Biochemist: A tryptophan sits among aspartates on a helical stretch of our target, an isoaspartyl peptidase from Oscillospiraceae. The binder is an antibody Fv, numbered sequentially along each chain.

Target: MKYIVHKRFKNKAICGDVNLPALTECESYDGFITYEGKTICCETSENAHQYFSRNDDGMGMVRGHLTQSIQKALSKRDSDYQDRWDMVWDDNVCKKYKRTDYEDYWLWNHEFFHASIDDLRHIAQLVGVKEVM

Starting binder: VH: DVQLQESGPSLVKPSQTLSLTCSVTGDSVTSRSWSWIRKFPGNRLEYMGYVNIGGSAIYNPSLKSRISITRDTSKNQYYLDLNSVTTEDTATYYCANRALEYWGQGTLVTVSA VL: DIVLTQSPATLSVTPGNSVSLSCRASQSISDFLHWYQQKSHESPRLLIKYAETLVSGIPSRFRGRGRGTRFRLSINSVETEDFGMYFCQQSNRRIQTFGGGTKLEIK

Folding the sequences together gives this model.
């Protein structure tokens, strides 16, 4: 699977310290994101979700922007916080990406970070992301 | 400014349905979620449930077989119906927004034979 | 269900002194804890939202602290208008719960 760095990754990878600028093209191999034969991180890890996006369709930069913007909108501690989350709970597109092992609160599953652009745009509009790409 | 006002009977007989109205001014009943809360004698607060922006209701599981929360957009009101009441349902009932920032003044409902 | 345990049940204080009220959650609720004051014959009044954010119009002598399972409301230099009931409330779930309350009374 093809990945792209959507935000500079300057961290300790499995292979050691790395500095991967945005737009760096990577691939997954055996469940790990790799670059030039070096193992960076597990594709299901927090680092993968925060810095890397699937890019088989060429839309990885947009996907990365959308997933980060959705999470930022949902984390805002304002008077509408609970109502934004209720809209997510009731939305059939959002439900495709809910972890099913938690009944009492919402966690995004791994597939959310690699969702179709149409689904991510729908979710972004639902939660009030401005400048939806 | 958002204002909430409870209305309804102050006395209800056991086994009957307790029915309350909350009138909302300064905001639309469809613009946010709206809650019912009650305070028992002895100062214990219980969150009863809410109606969300889409009009769906979410209930405290302890009440789910007896409670209904609905709204009327043309009157800008939302309602509490609590079925099969007992003396244990005697409390002061409040309406509030979901974030519990704006509260009505409260209405005491006594359940007595 | 998330149980909120407030302590002490009653706190007697002389005006001018400072107090601290405790709220403990049965499981982590991150910063989704809010503090309310209720005086006799009045509706609850939101003081602190999201554990530490002072609500506009609330005196700066009120301060919230905490995260996870342990939370405190502090009142610096208690005034006579501060006596009444104090409740914590969690919003980490769709159905919210309240603590049992702390009565703040004049010593």
């Amino acid at each position: 699977m093809k990945y792209i760095v959507h935000k500079r990754f300057k961290n300790k990878a499995i292979c050691g310290d790395v500095n991967l600028p945005a737009l760096t093209e990577c691939e997954s191999y055996d469940g790990f994101i790799t670059y030039e034969g070096k193992t960076i991180c597990c594709e299901t890890s927090e680092n993968a979700h925060q810095y890397f996006s699937r890019n088989d369709d060429g839309m990885g930069m947009v996907r990365g922007h959308l997933t980060q913007s959705i999470q930022k909108a949902l984390s805002k501690r304002d008077s509408d916080y609970q109502d934004r989350w209720d809209m997510v709970w009731d939305d059939n597109v959002c439900k495709k990406y809910k972890r099913t092992d938690y009944e009492d609160y919402w966690l995004w599953n791994h597939e959310f970070f690699h969702a179709s652009i149409d689904d991510l745009r729908h979710i972004a509009q639902l939660v009030g992301v401005k400048e939806v790409m | 400014d958002v204002q909430l006002q409870e209305s309804g009977p102050s006395l209800v007989k056991p086994s009957q349905t307790l029915s309350l109205t909350c009138s909302v001014t300064g905001d639309s009943v469809t613009s946010r979620s709206w809650s019912w809360i009650r305070k028992f004698p002895g100062n214990r607060l219980e969150y009863m449930g809410y109606v969300n922006i889409g009009g769906s209701a979410i209930y405290n599981p302890s009440l789910k077989s007896r409670i209904s929360i609905t709204r009327d957009t043309s009157k800008n009101q939302y309602y509490l119906d609590l079925n099969s009441v007992t003396t244990e349902d005697t409390a002061t009932y409040y309406c509030a927004n979901r974030a519990l920032e704006y509260w009505g003044q409260g209405t005491l409902v006594t359940v007595s034979a | 269900d998330i149980v909120l345990t407030q302590s002490p049940a009653t706190l007697s204080v002389t005006p001018g002194n400072s107090v601290s009220l405790s709220c403990r959650a049965s499981q982590s609720i991150s910063d989704f804890l809010h503090w309310y004051q209720q005086k006799s014959h009045e509706s609850p009044r939101l003081l602190i939202k999201y554990a530490e954010t002072l609500v506009s119009g609330i005196p700066s002598r009120f301060r919230g602290r905490g995260r996870g399972t342990r939370f405190r409301l502090s009142i610096n230099s208690v005034e006579t208008e501060d006596f009444g009931m104090y409740f914590c409330q969690q919003s980490n779930r769709r159905i919210q719960t309240f603590g049992g309350g702390t009565k703040l009374e004049i010593k």

Structural biologist: That is Trp89, beside the acidic run of Asp80, Asp83, Asp86 and Asp90. I call binder residues heavy or light; all others are the target's. Every structure and effect here is computed by a model, not measured.

Biochemist: How would you describe the impact of heavy Arg98Gln with light Phe32Tyr/Arg94Tyr?

Structural biologist: Strongly negative, by prediction. Originally, heavy Arg98 forms a salt bridge with Asp86, light Arg94 pairs with Asp86 and Asp90, and light Phe32 rests against Arg77 and Tyr81. The variant has no reliable pose. Removing positive charges from an acidic site plausibly hurts, though no substitution is isolated.

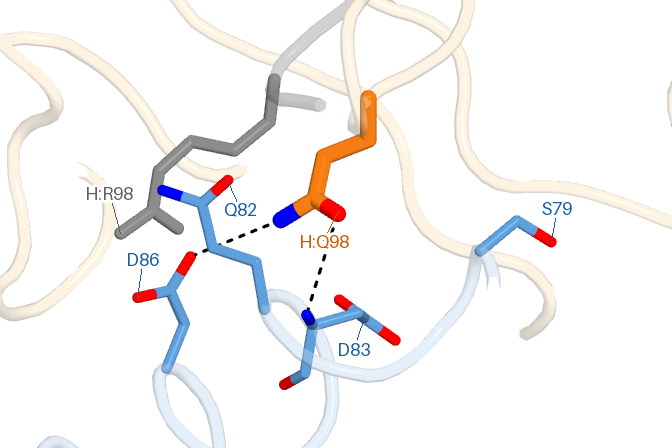
Heavy Arg98Gln near target Gln82, Asp83 and Asp86, with the old side chain gray, the new one orange and target residues blue. These views use one predicted model apiece and draw its polar contacts as dashes; the text counts only contacts that most of the models share.

Biochemist: What happens to affinity with heavy Asn52Ser?

Structural biologist: Predicted affinity rises, making this the running best. Both side chains hydrogen-bond to Asp90 from CDR-H2. The shorter serine may fit more easily, but the contacts alone don't explain the gain.

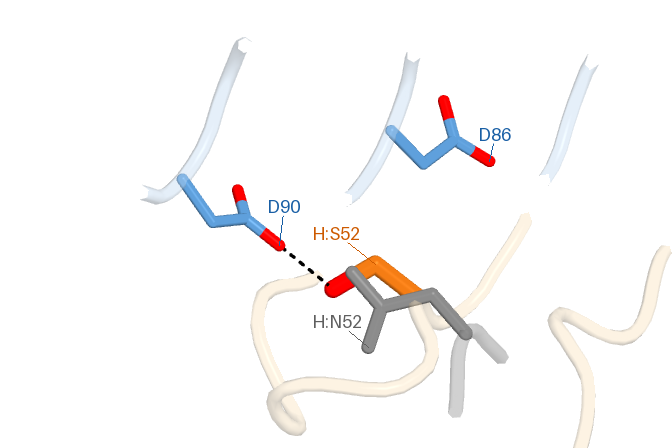
Heavy Asn52Ser with target Asp86 and Asp90.

Biochemist: Might light Phe32Trp bind more poorly?

Structural biologist: Yes, poorer binding is expected. Tryptophan still lies against Arg77 and Tyr81, and heavy Arg32 gains salt bridges to Asp80 and Asp83. However, hydrogen bonds from heavy Glu101 to Ser79 and light Tyr50 to the Asp78 backbone disappear. The larger ring may shift its neighbours.

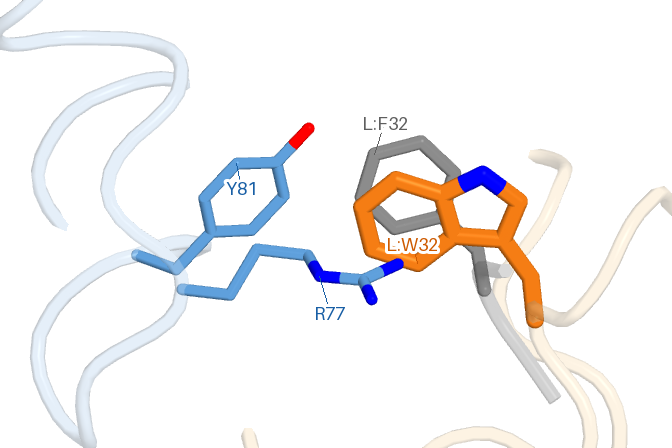
Light Phe32Trp with target Arg77 and Tyr81.

Biochemist: Is complex formation favoured by heavy Ser56Thr/Ile58Glu?

Structural biologist: Favoured, in the model, and both carry forward. Heavy Ser56 only grazes Asp90, whereas threonine hydrogen-bonds to it and packs against it. Heavy Arg98 also gains packing on Asp86. Neither residue at heavy 58 holds a steady contact, but the pair must share the credit.

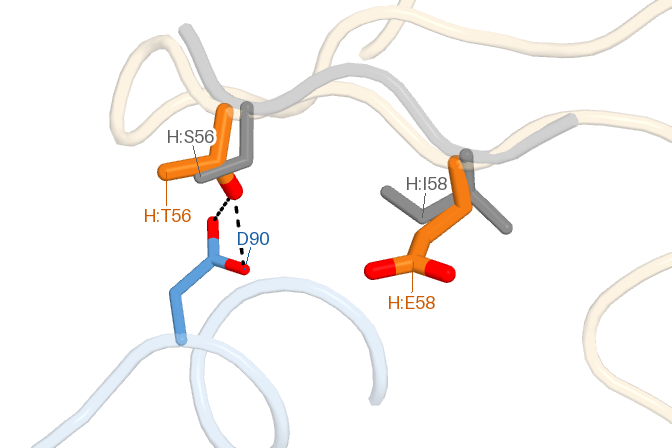
Heavy Ser56Thr/Ile58Glu with target Asp90.

Biochemist: Does light Tyr50Leu represent an improvement?

Structural biologist: No, a predicted regression. This CDR-L2 tyrosine lies against Arg77 and Asp78 and hydrogen-bonds to the Asp78 backbone. Leucine, lacking a hydroxyl, keeps only the Arg77 contact. Heavy Glu101 also releases Ser79, and a new hydrogen bond from light Ser91 to Tyr81 apparently cannot compensate.

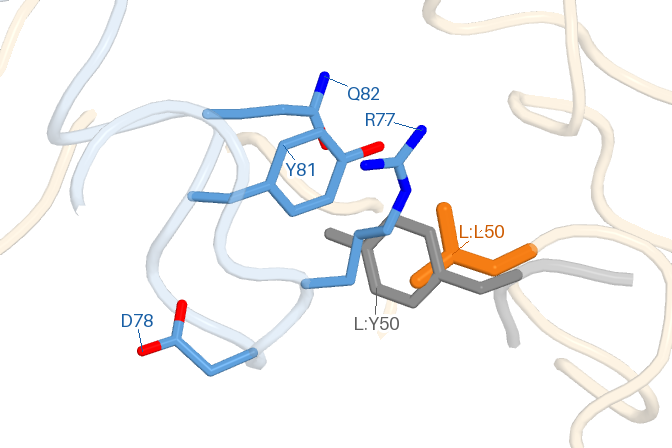
Light Tyr50Leu with target Arg77, Asp78, Tyr81 and Gln82.

Biochemist: How would you rate heavy Ser33Thr/Ile53Asn with light Phe32Pro?

Structural biologist: Very negative for predicted affinity. Heavy Thr33 keeps serine's bond to Asp86 and its backbone bond to Asp83, but loses the other Asp83 bond. Heavy Asn53 meets Met87 as isoleucine does. Proline gives up phenylalanine's packing on Arg77 and Tyr81, while heavy Tyr50 and heavy Thr56 lose hydrogen bonds to Asp86 and Asp90. The missing ring is one suspect among several.

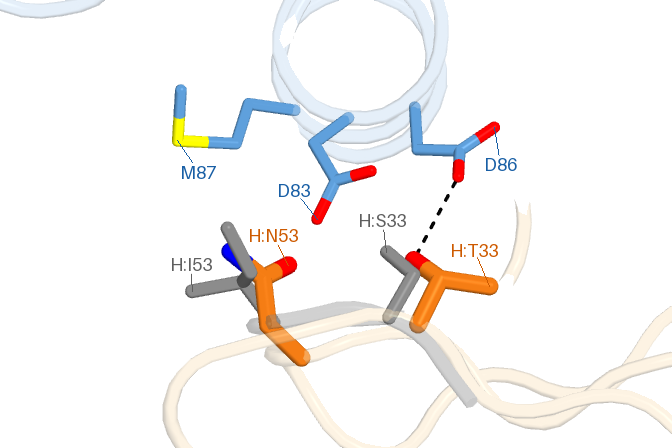
Heavy Ser33Thr/Ile53Asn with target Asp83, Asp86 and Met87.

Biochemist: What is the impact of heavy Arg32Ser/Arg98Tyr with light Ser30Glu?

Structural biologist: Sharply negative, most likely. In the running best, heavy Arg98 packs against Gln82 and pairs with Asp86, heavy Arg32 brushes Asp80 and Asp83, and light Ser30 brushes Arg77. The model cannot place the variant with confidence. Trading away arginines and adding an acid probably suits this acidic surface poorly.

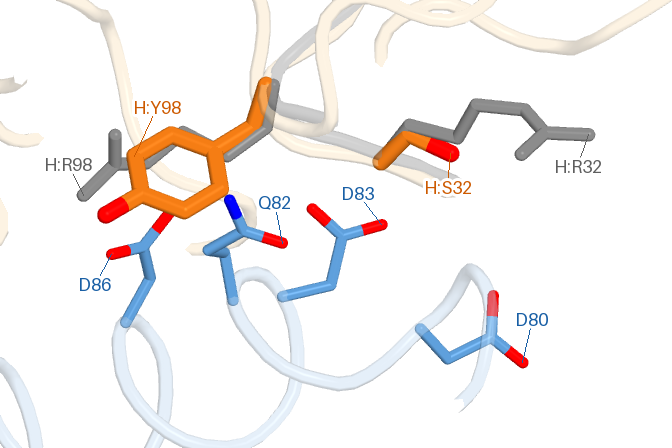
Heavy Arg32Ser/Arg98Tyr overlaid on the earlier design's pose, with target Asp80, Gln82, Asp83 and Asp86.

Biochemist: What happens to affinity with light Phe32Ala?

Structural biologist: Computed affinity falls steeply. Alanine holds neither Arg77 nor Tyr81, and light Tyr50 loses its bond to the Asp78 backbone. This single substitution suggests that the CDR-L1 ring supplies important packing. Since tryptophan also fares worse, phenylalanine seems about the size that fits.

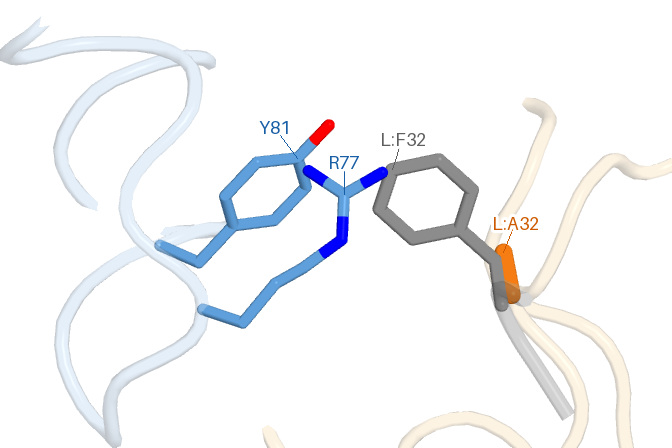
Light Phe32Ala with target Arg77 and Tyr81.

Biochemist: Might heavy Arg32Tyr with light Tyr50Leu bind more poorly?

Structural biologist: Yes, much poorer binding is expected. No dependable pose emerges. Leucine alone already weakens the modelled hold on Asp78, and removing the positive charge near Asp80 and Asp83 may compound that.

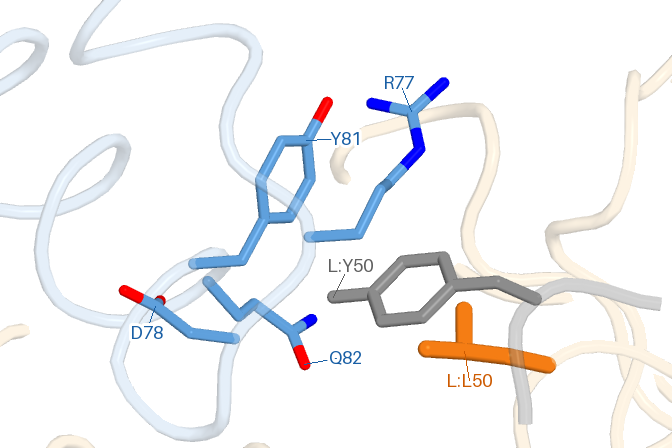
Light Tyr50Leu with target Arg77, Asp78, Tyr81 and Gln82.

Biochemist: Is complex formation favoured by heavy Ile53Ala/Thr56Ser with light Gln96Asn?

Structural biologist: Favoured, by prediction, so this becomes the running best. Heavy Ala53 gives up Met87, and the restored heavy Ser56 keeps the Asp90 hydrogen bond without threonine's packing. Light Asn96 hydrogen-bonds to Gln82, which glutamine only skims. Heavy Arg32 gains a salt bridge to Asp80, heavy Arg98 packs against Asp83, and heavy Ala99 meets Ser79. Smaller side chains may let the loops settle closer, though their separate effects are unknown.

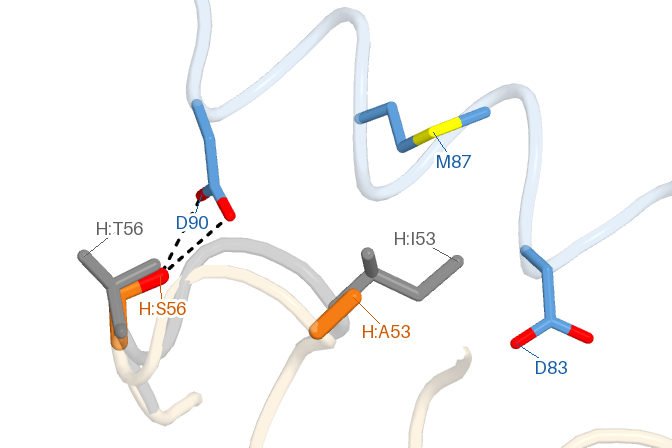
Heavy Ile53Ala/Thr56Ser with target Asp83, Met87 and Asp90.

Biochemist: Is light Asp31Tyr/Tyr50Leu an improvement?

Structural biologist: No, a large predicted regression. Light Tyr31 packs against Arg77 and bonds to the Ser75 backbone, but sacrifices aspartate's salt bridge with Arg77. Leucine again loses Asp78, and heavy-chain contacts with Ser79, Asp83 and Asp90 drop away. Arg77 may need an acidic partner as well as neighbouring rings.

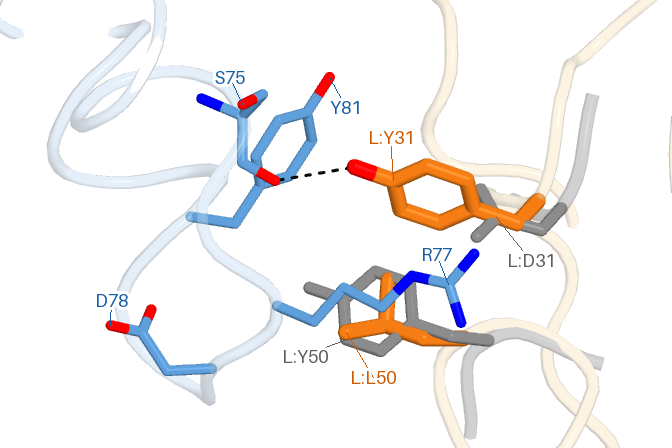
Light Asp31Tyr/Tyr50Leu with target Ser75, Arg77, Asp78 and Tyr81.

Biochemist: How would you rate heavy Tyr50Arg with light Arg94Gln?

Structural biologist: Strongly negative, most likely. Heavy Arg50 replaces tyrosine's hydrogen bond to Asp86 with a salt bridge. Light Arg94 by now only packs against Trp89, as glutamine also does. Heavy Ala99 loses Ser79, and light Tyr50 loses its packing on Asp78. Asp86 already pairs with heavy Arg98, so another arginine may crowd it.

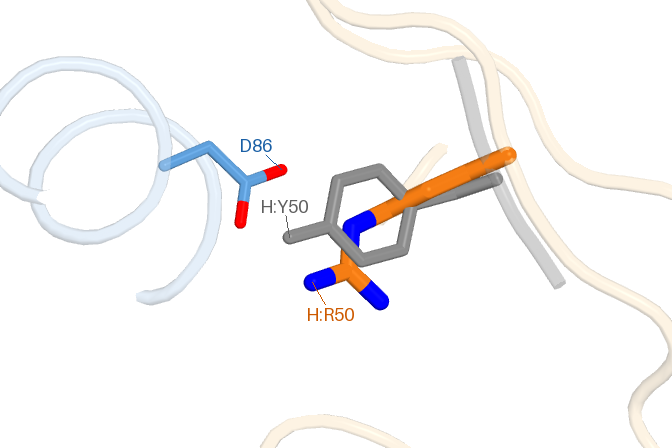
Heavy Tyr50Arg with target Asp86.

Biochemist: How would you describe the impact of heavy Ser52Lys/Glu101Asp?

Structural biologist: Very negative in the model. Lysine turns the Asp90 hydrogen bond into a salt bridge, but heavy Ser56 loses its own bond there, and heavy Glu58 comes near the like-charged Asp90. Heavy Asp101 still bonds to Ser79 but lacks glutamate's packing. Heavy Ser33 also trades a bond to Asp86 for one to Asp83. Either substitution could be responsible.

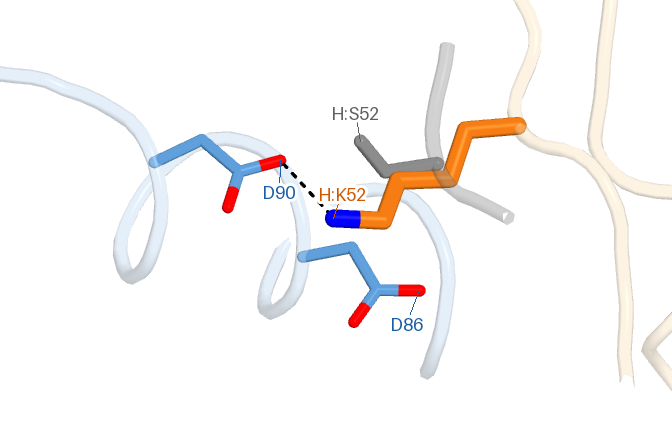
Heavy Ser52Lys with target Asp86 and Asp90.

Biochemist: What happens to affinity with light Ser30Thr/Arg94Gln?

Structural biologist: Predicted affinity falls. Threonine, like serine, hardly reaches Arg77, glutamine keeps the Trp89 packing, and light Arg93 adds a contact with Tyr105. These contacts don't explain the decline, although losing positive charge near an acidic surface might.

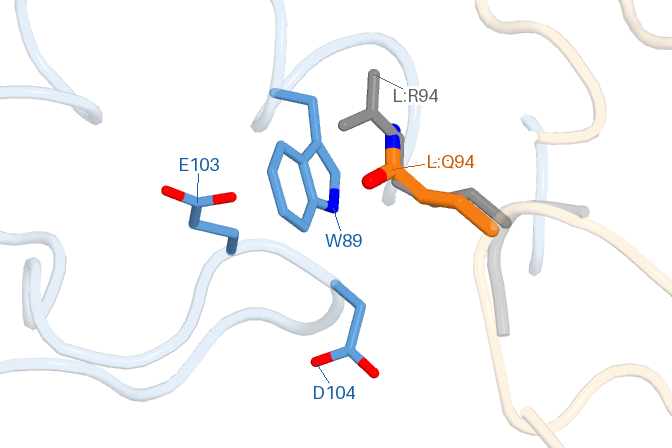
Light Arg94Gln with target Trp89, Glu103 and Asp104.

Biochemist: Which design comes out best overall?

Structural biologist: The one carrying heavy Asn52Ser/Ile53Ala/Ile58Glu and light Gln96Asn, with heavy 56 back at serine. It is predicted to bind far better than the start, with a confidently modelled interface.

Final binder: VH: DVQLQESGPSLVKPSQTLSLTCSVTGDSVTSRSWSWIRKFPGNRLEYMGYVSAGGSAEYNPSLKSRISITRDTSKNQYYLDLNSVTTEDTATYYCANRALEYWGQGTLVTVSA VL: DIVLTQSPATLSVTPGNSVSLSCRASQSISDFLHWYQQKSHESPRLLIKYAETLVSGIPSRFRGRGRGTRFRLSINSVETEDFGMYFCQQSNRRINTFGGGTKLEIK

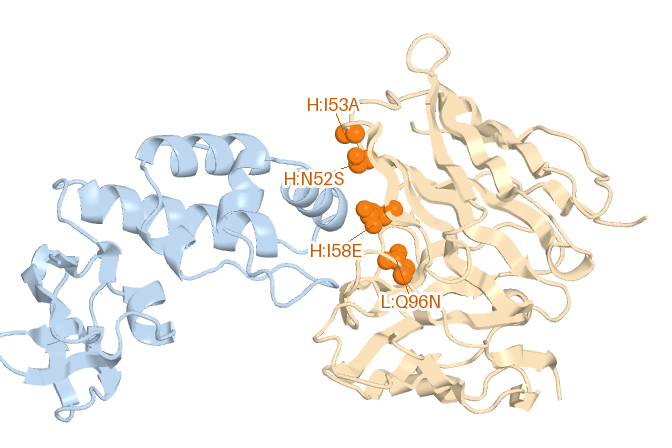
The whole final complex, with the target pale blue, the binder pale orange and side chains that differ from the start as orange spheres.

Biochemist: So what does this target want from a binder?

Structural biologist: Along the acidic helix, the predictions favour arginines at heavy 32 and 98, facing Asp80, Asp83 and Asp86. Hydroxyls complete that hold: heavy Ser33 and heavy Tyr50 at Asp86, and the small heavy Ser52 and heavy Ser56 at Asp90. Light Asn96 bonds to Gln82, heavy Glu101 holds Ser79, and light Arg94 lies against Trp89.

Around Arg77, they favour an acid at light 31, phenylalanine at light 32, and a tyrosine at light 50 that bonds to the Asp78 backbone. The clearest things to avoid are shrinking or enlarging light Phe32 and replacing light Tyr50 with leucine. Variants that remove those arginines, or put long basic side chains at heavy 50 or 52, also fare badly in the predictions, though always alongside other substitutions.